# Fitting a minibinder to a DUF5063 protein

How does a small helical protein grip a surface that is both greasy and charged? The site on this DUF5063 domain-containing protein from Metabacillus sets exposed aromatic rings, including W130 and F134, near a helix bearing D104, D108, R111, D112 and E115. A binder has to cover the rings while supplying partners for any charges it takes away from water.

Target sequence: MKAGYLEKMYVKEAEAFLNKASEYCHLIENFSVFSESDKVINLLKTISSLYAAALTLPESNLAEEEITALDFALPDINLGDMANYWALFDPYTYEEPVACSLNDDLQDIYRDVKEGILLFQNYRKSEATWHWKFTFESHWGQHALQAMRVLHGAVGAER

Starting minibinder, 86 residues: LVDEAKDFIALRRRYKNPNFDSRYFVQFAINKSGYNLDVLRELLSEVEELYEAVEGEGDLDEDDYQDLEGFRDIIKYLRRYIEANQ

A model of the two together, with the target as the first chain:
Amino acid sequence: MKAGYLEKMYVKEAEAFLNKASEYCHLIENFSVFSESDKVINLLKTISSLYAAALTLPESNLAEEEITALDFALPDINLGDMANYWALFDPYTYEEPVACSLNDDLQDIYRDVKEGILLFQNYRKSEATWHWKFTFESHWGQHALQAMRVLHGAVGAER
Amino acid sequence: LVDEAKDFIALRRRYKNPNFDSRYFVQFAINKSGYNLDVLRELLSEVEELYEAVEGEGDLDEDDYQDLEGFRDIIKYLRRYIEANQ
């Protein structure tokens, strides 16, 4: 259970996630260079790959006081009217739908994932892995699913 | 689950970001509980204790009020779920 060298057993999965995380963040950071149709398909491909990689992230038992904030710029994203949609937080409970934004989804995923990248690059691999997994389960994972649902419909509309 | 609530609220405070909506944590807790209302009632009680502990510290700063807001929202949505599913 203790520390240090057991975490090396899971480095391969963390590095696999890092690769997908880097691809996603690169796409978001360079969003303006893609055509409208390329944006939708590339987002869907990249988010689905990122989501799949997150499912293999190892559990971490690091203490919560190791959570660290790193400052970085958030890319500006604007998908226009396509961005606005309605969703339910809990599919098993009848509640009013919540107004949601694809722009916000993409930015939230970016924020959570990019912080882990920066931690990983600063030789804080266990902290990065914990951050990715926890925020996946408690935050950006749901944003990713909601984004993919909207993007799926948009792919169909591209003829 | 209460330790994960603390971690979520700490990240919410650090990000200063309304998109760290407490409802995302509540959905996470529902899933981790396996839809077990007794587990969720225990979590609710534990978060209520955390809320009271922060509220009772005196000389609250902005970070304390942000944490209180986050815990209050977790309490609100947990109660709503439990009442709807009991």

The binder meets the site mainly through its first two helices and the loop between them. Every structure and outcome here is computed rather than measured. Each candidate is compared with the parent sequence, the best design so far, and its replacements are dropped unless it becomes the new parent.

1. With F8Y/I30E, the binder is predicted to hold the target less firmly. In helix 1, F8 lies against target F134 and S138, while I30 in helix 2 only grazes target D90. An added hydroxyl or an acid near that aspartate could be unwelcome, but the candidate has no reliable pose to check.

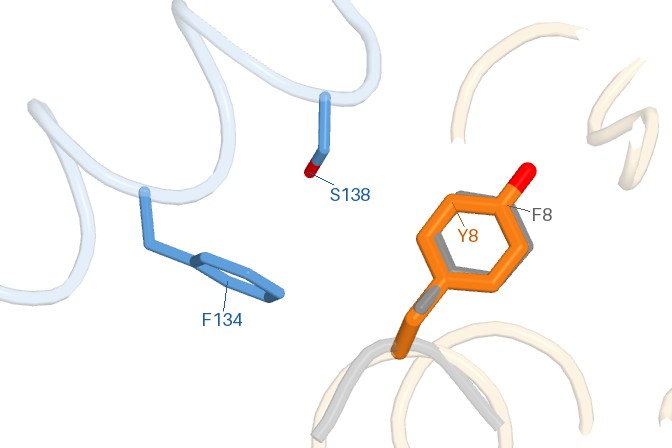
F8Y beside target F134 and S138, with the old side chain gray, the new one orange and target residues blue. Here and below, any dashes link polar atoms that lie close in one sampled model; the discussion ignores those that don't recur across predictions.

2. In our computational screen, L11A/F28A is predicted to weaken binding sharply. L11 covers target I67 and F134, and F28 covers target F134, E137 and S138. No dependable pose emerges, plausibly because two alanines leave too much of this hydrophobic patch bare.

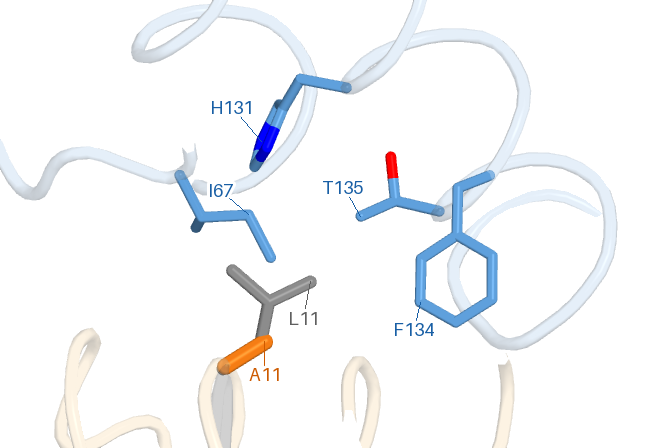
L11A, with the variant laid onto the earlier pose, near target I67, H131, F134 and T135.

3. With Y15D/Y81K, the modelled hold on the target is about unchanged. Loop residue 15 loses its packing on target R111 and E115 and its hydrogen bond to target H131, while K81 in helix 4 forms a salt bridge with target E115. The binder sits differently, so the tie says little about the original contacts. The parent stays.

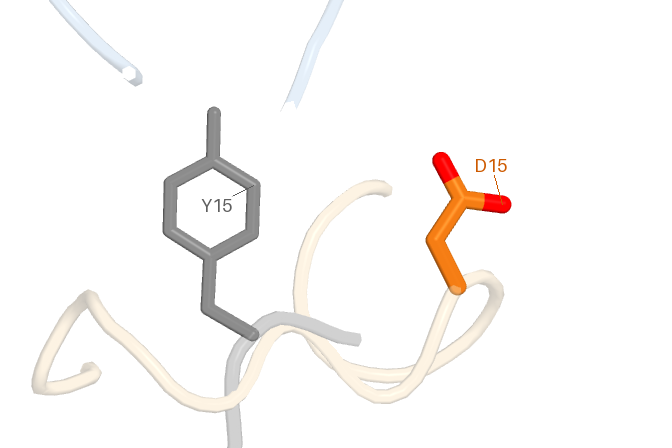
Y15D, with the old binder laid onto the new pose and no target residue close enough to draw.

4. The model says Y15F/Y24Q strengthens the interface, and this candidate becomes the parent sequence. The pose shifts, placing F15 on target H139 and L11 against target A69 and H131. In helix 2, Q24 gives up tyrosine's hydrogen bond to target H143 but bonds to the backbone of target S138 and H139. A flexible amide suits exposed backbone, though either replacement could drive the gain.

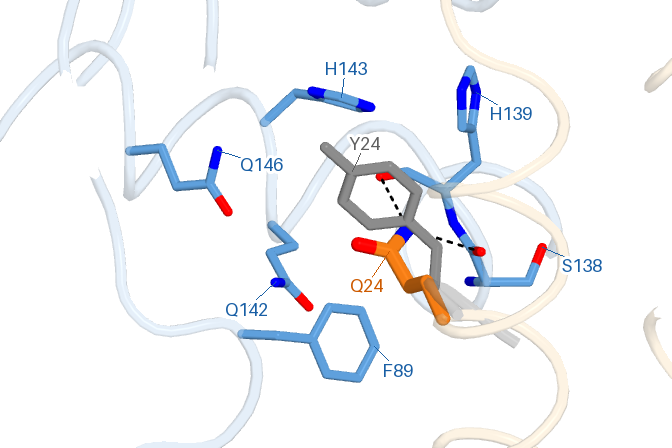
Y24Q among target F89, S138, H139, Q142, H143 and Q146.

5. With D7H/K16R, the binder is expected to hold the target more firmly, and both replacements carry forward. Position 7 in helix 1 moves from target I67 and F134 to target L62, E66 and W130, where a ring may fit better than an acid. In the loop, R16 adds a salt bridge to target D104 and keeps the backbone hydrogen bond to target D108.

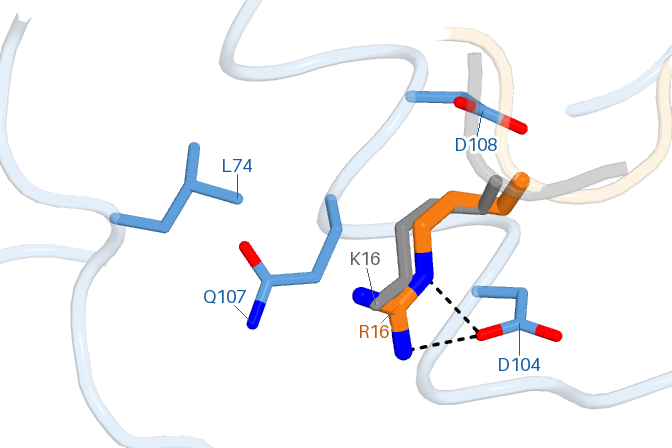
K16R beside target L74, D104, Q107 and D108.

6. Our screen predicts that K6M/F15Y weakens binding. Neither lysine nor methionine at position 6 in helix 1 makes lasting contact, and Y15 rests on target H139 as F15 does, gaining no hydrogen bond. Elsewhere, binder H7 leaves target E66 and binder R13 approaches the target's charged helix. These contacts do not clearly explain the decline.

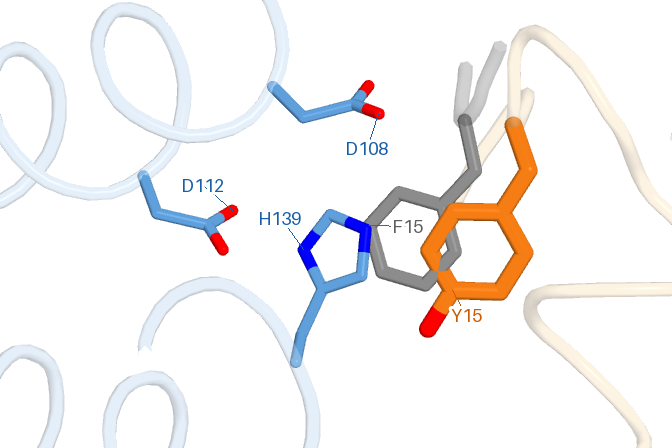
F15Y near target D108, D112 and H139.

7. With R14A/R23I, the predicted hold loosens greatly. R14 in helix 1 forms salt bridges to target D112 and E115, whereas alanine merely brushes target I67 and A69. I23 in helix 2 still touches target F89 but loses the bridge to target E95. Losing both sets of charge pairs is a likely cost.

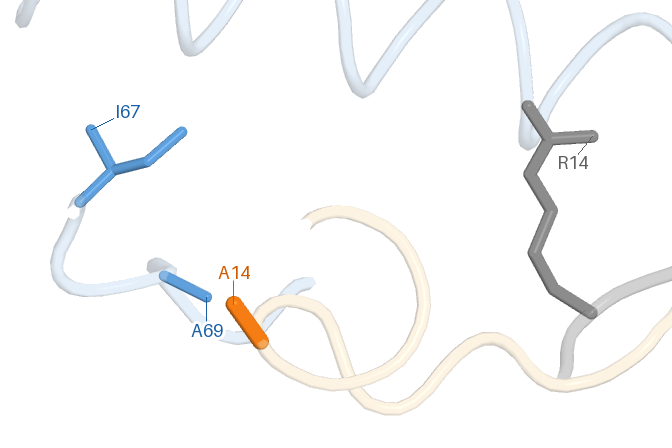
R14A near target I67 and A69, with the old binder laid onto the new pose.

8. The model says R14N/F15L substantially weakens the interface. N14 still leans on target R111 but forms neither of arginine's salt bridges, and L15 scarcely reaches target H139. Shrinking both neighbors seems to remove contact without offering anything in return.

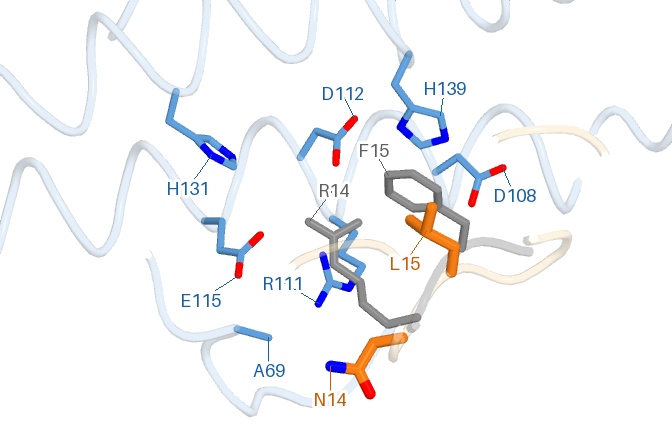
R14N/F15L near target D108, R111, D112, E115 and H139.

9. With H7R/N17F, the binder is predicted to hold the target far less firmly. R7 gains a salt bridge to target E127 and hydrogen bonds to the backbone of target A63 and E65, but approaches the like charge of target R124. In the loop, F17 finds no steady partner, where asparagine skims target D104 and D108. Binder R14 also loses its salt bridges, which may outweigh the new bonds.

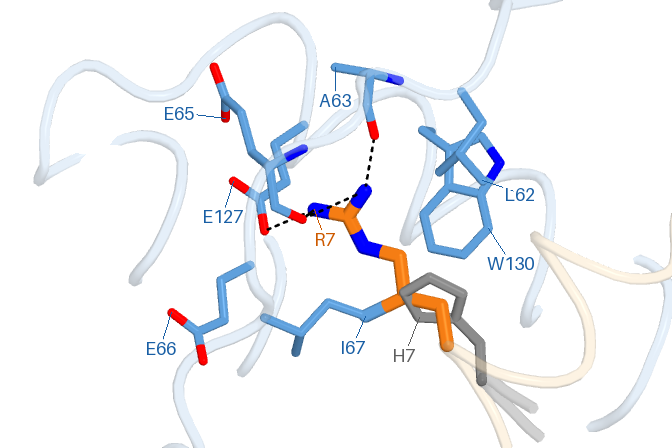
H7R among target L62, A63, E65, I67, E127 and W130.

10. In the screen, R14H/F15Y is predicted to strengthen binding, making it the new parent sequence. H14 gives up the salt bridges but packs on target R111 without arginine's charge repulsion. Y15 now touches target R111, D112 and H139, hydrogen bonding to the last two. Since F15Y forms no such bonds in candidate 6, histidine may be leaving room for the hydroxyl to reach D112.

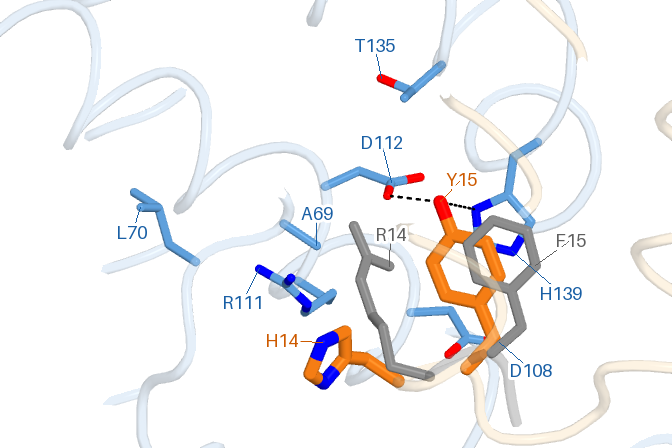
R14H/F15Y near target A69, D108, R111, D112 and H139.

11. With H7N/F20Y, the computed hold loosens markedly. N7 keeps histidine's neighbors, target I67, W130 and F134, but lacks its hydrogen bond to target H131. In helix 2, F20 nestles against target F89, V98 and H143, whereas Y20 lies by target H139 and bonds to target D112. The pose shifts, and that bond may be a poor trade for hydrophobic packing.

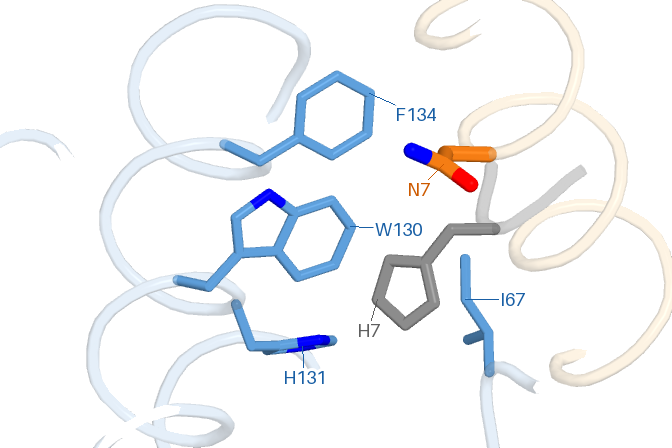
H7N beside target I67, W130, H131 and F134.

12. The model says L11A/Y15R greatly weakens the interface. Alanine loses leucine's contacts with target A69 and H131. R15 forms a salt bridge with target D112 and still bonds to target H139, but no longer packs on target R111. The new charge pair apparently cannot make up for the lost packing.

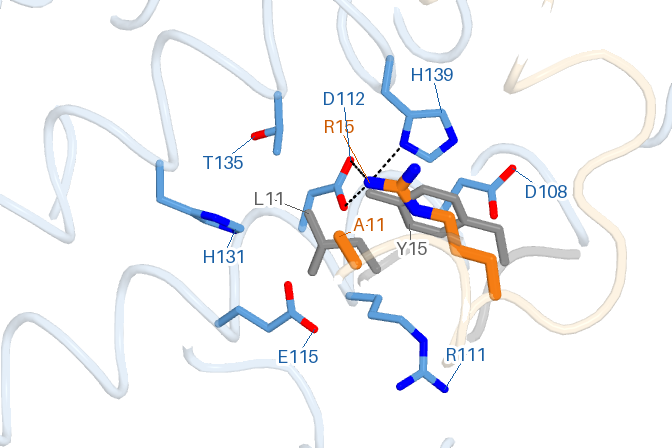
L11A/Y15R near target R111, D112, E115, H131 and H139.

13. With L11F/Y15M, the binder is expected to hold the target much less firmly. F11 meets target I67 instead of A69 and H131, and M15 makes no stable contact. The pose shifts and binder R16 leaves target D108, suggesting that hydrophobicity alone cannot replace the parent's fit.

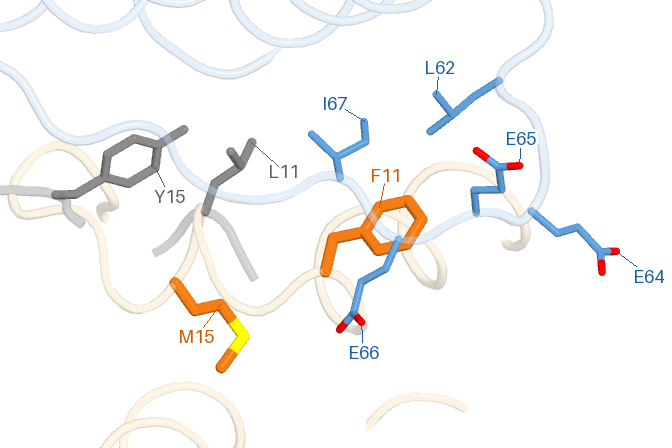
L11F/Y15M near target L62, E64, E65, E66 and I67, with the old binder laid onto the new pose.

14. Our screen predicts that D3L/F28Y strengthens binding, so both replacements enter the parent sequence. Near the start of helix 1, D3 only grazes target L62, while L3 packs on target E65. Removing an acid beside this acidic loop may help. Y28 keeps phenylalanine's contacts with target F134, E137 and S138, and binder Q24 regains its bonds to the target backbone. The contributions cannot be separated.

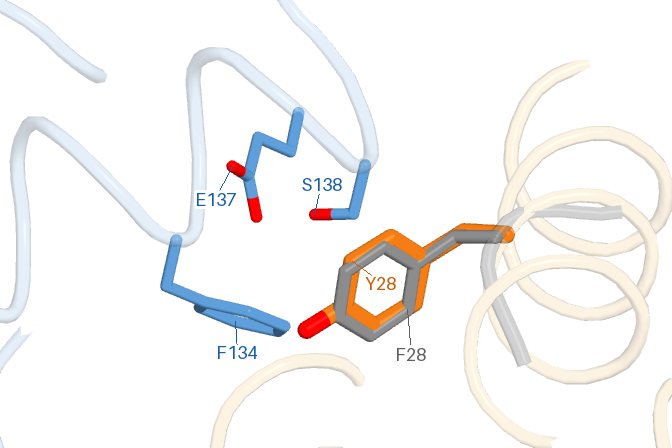
F28Y against target F134, E137 and S138.

15. With H7F/D21G, the modelled hold loosens considerably. F7 retains target I67 and W130 but loses target E66. In helix 2, D21 hydrogen bonds to target H139 and H143 despite the nearby negative charge of target D108. Glycine loses both bonds and may also destabilize the helix.

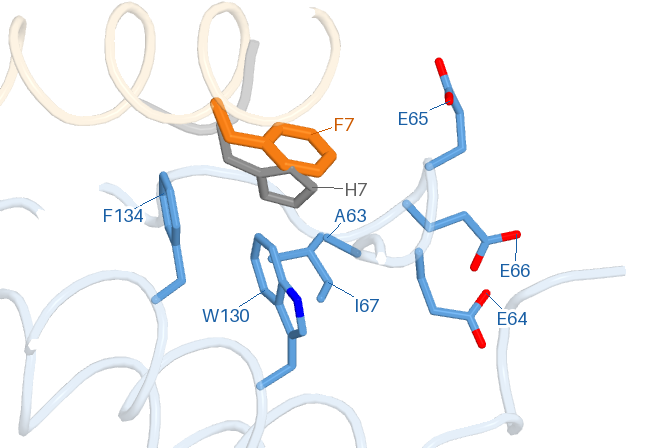
H7F near target E65, E66, I67, W130 and F134.

16. The model says H7Y/Y15T weakens the interface. Y7 leaves target E66 but adds packing on target H131 and F134 and a hydrogen bond to H131. T15, however, loses all of tyrosine's contacts, and binder residues 14 and 16 shed some of theirs. The loosened loop probably outweighs any gain in helix 1.

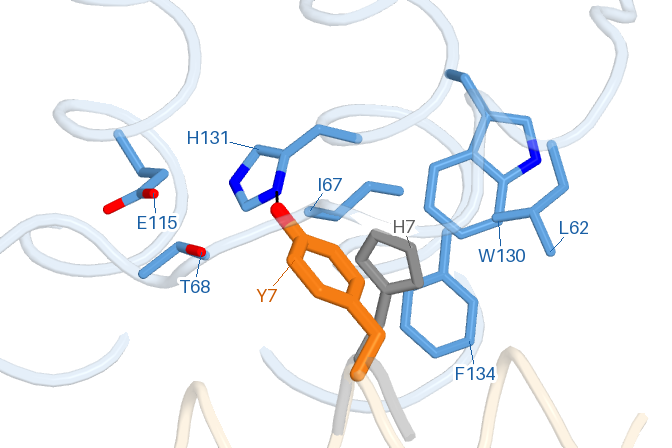
H7Y among target L62, I67, W130, H131 and F134.

17. With L11A/Q27R, the binder is predicted to hold the target less firmly. In helix 2, R27 turns glutamine's glancing contact with target D90 into a salt bridge, but A11 again loses target A69 and H131. Binder Q24 also drops its bond to the backbone of target S138. As in candidate 12, a new salt bridge does not appear to repay the lost packing.

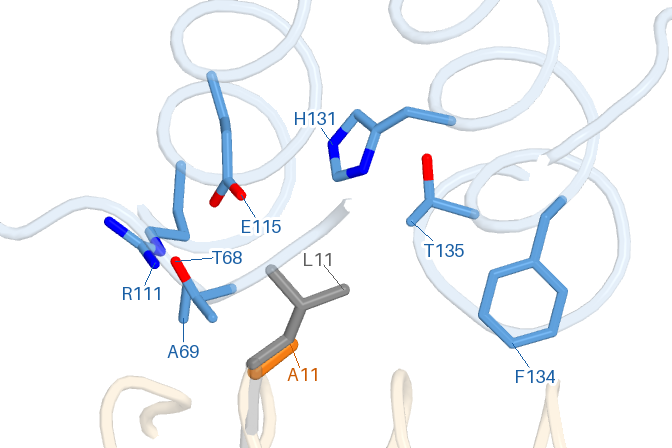
L11A near target A69, R111, E115, H131 and F134.

The best design overall is candidate 14, with a confidently modelled interface and predicted binding far better than the start. It carries D3L/D7H/R14H/K16R/Y24Q/F28Y, with tyrosine restored at position 15.

Final sequence: LVLEAKHFIALRRHYRNPNFDSRQFVQYAINKSGYNLDVLRELLSEVEELYEAVEGEGDLDEDDYQDLEGFRDIIKYLRRYIEANQ

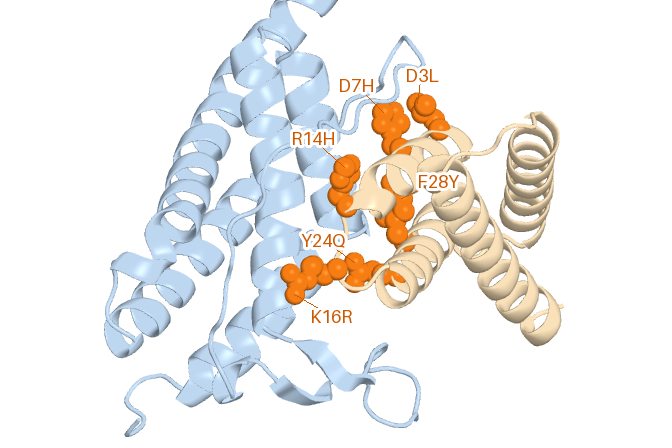
The final complex, with the target pale blue, the binder pale orange and side chains that differ from the start as orange spheres.

What does this target want? Replacements come in pairs, so single-position preferences are inferences. The predictions favor covering its nonpolar surfaces: binder H7 on target I67 and W130, leucine at 11 on target A69 and H131, phenylalanine at 20 on target F89 and V98, and an aromatic ring at 28 on target F134. Neutral L3 suits the acidic loop around target E65.

At the charged helix, they favor binder H14 together with Y15, whose hydroxyl reaches target D112, and R16 bridging to target D104. Binder D21 supplies hydrogen bonds to target H139 and H143, and Q24 to the adjacent target backbone.

The predictions argue against shrinking or enlarging L11, cutting position 14 down to alanine or asparagine, or removing the ring at 15 in this pose. They also caution against trading close packing for an extra salt bridge.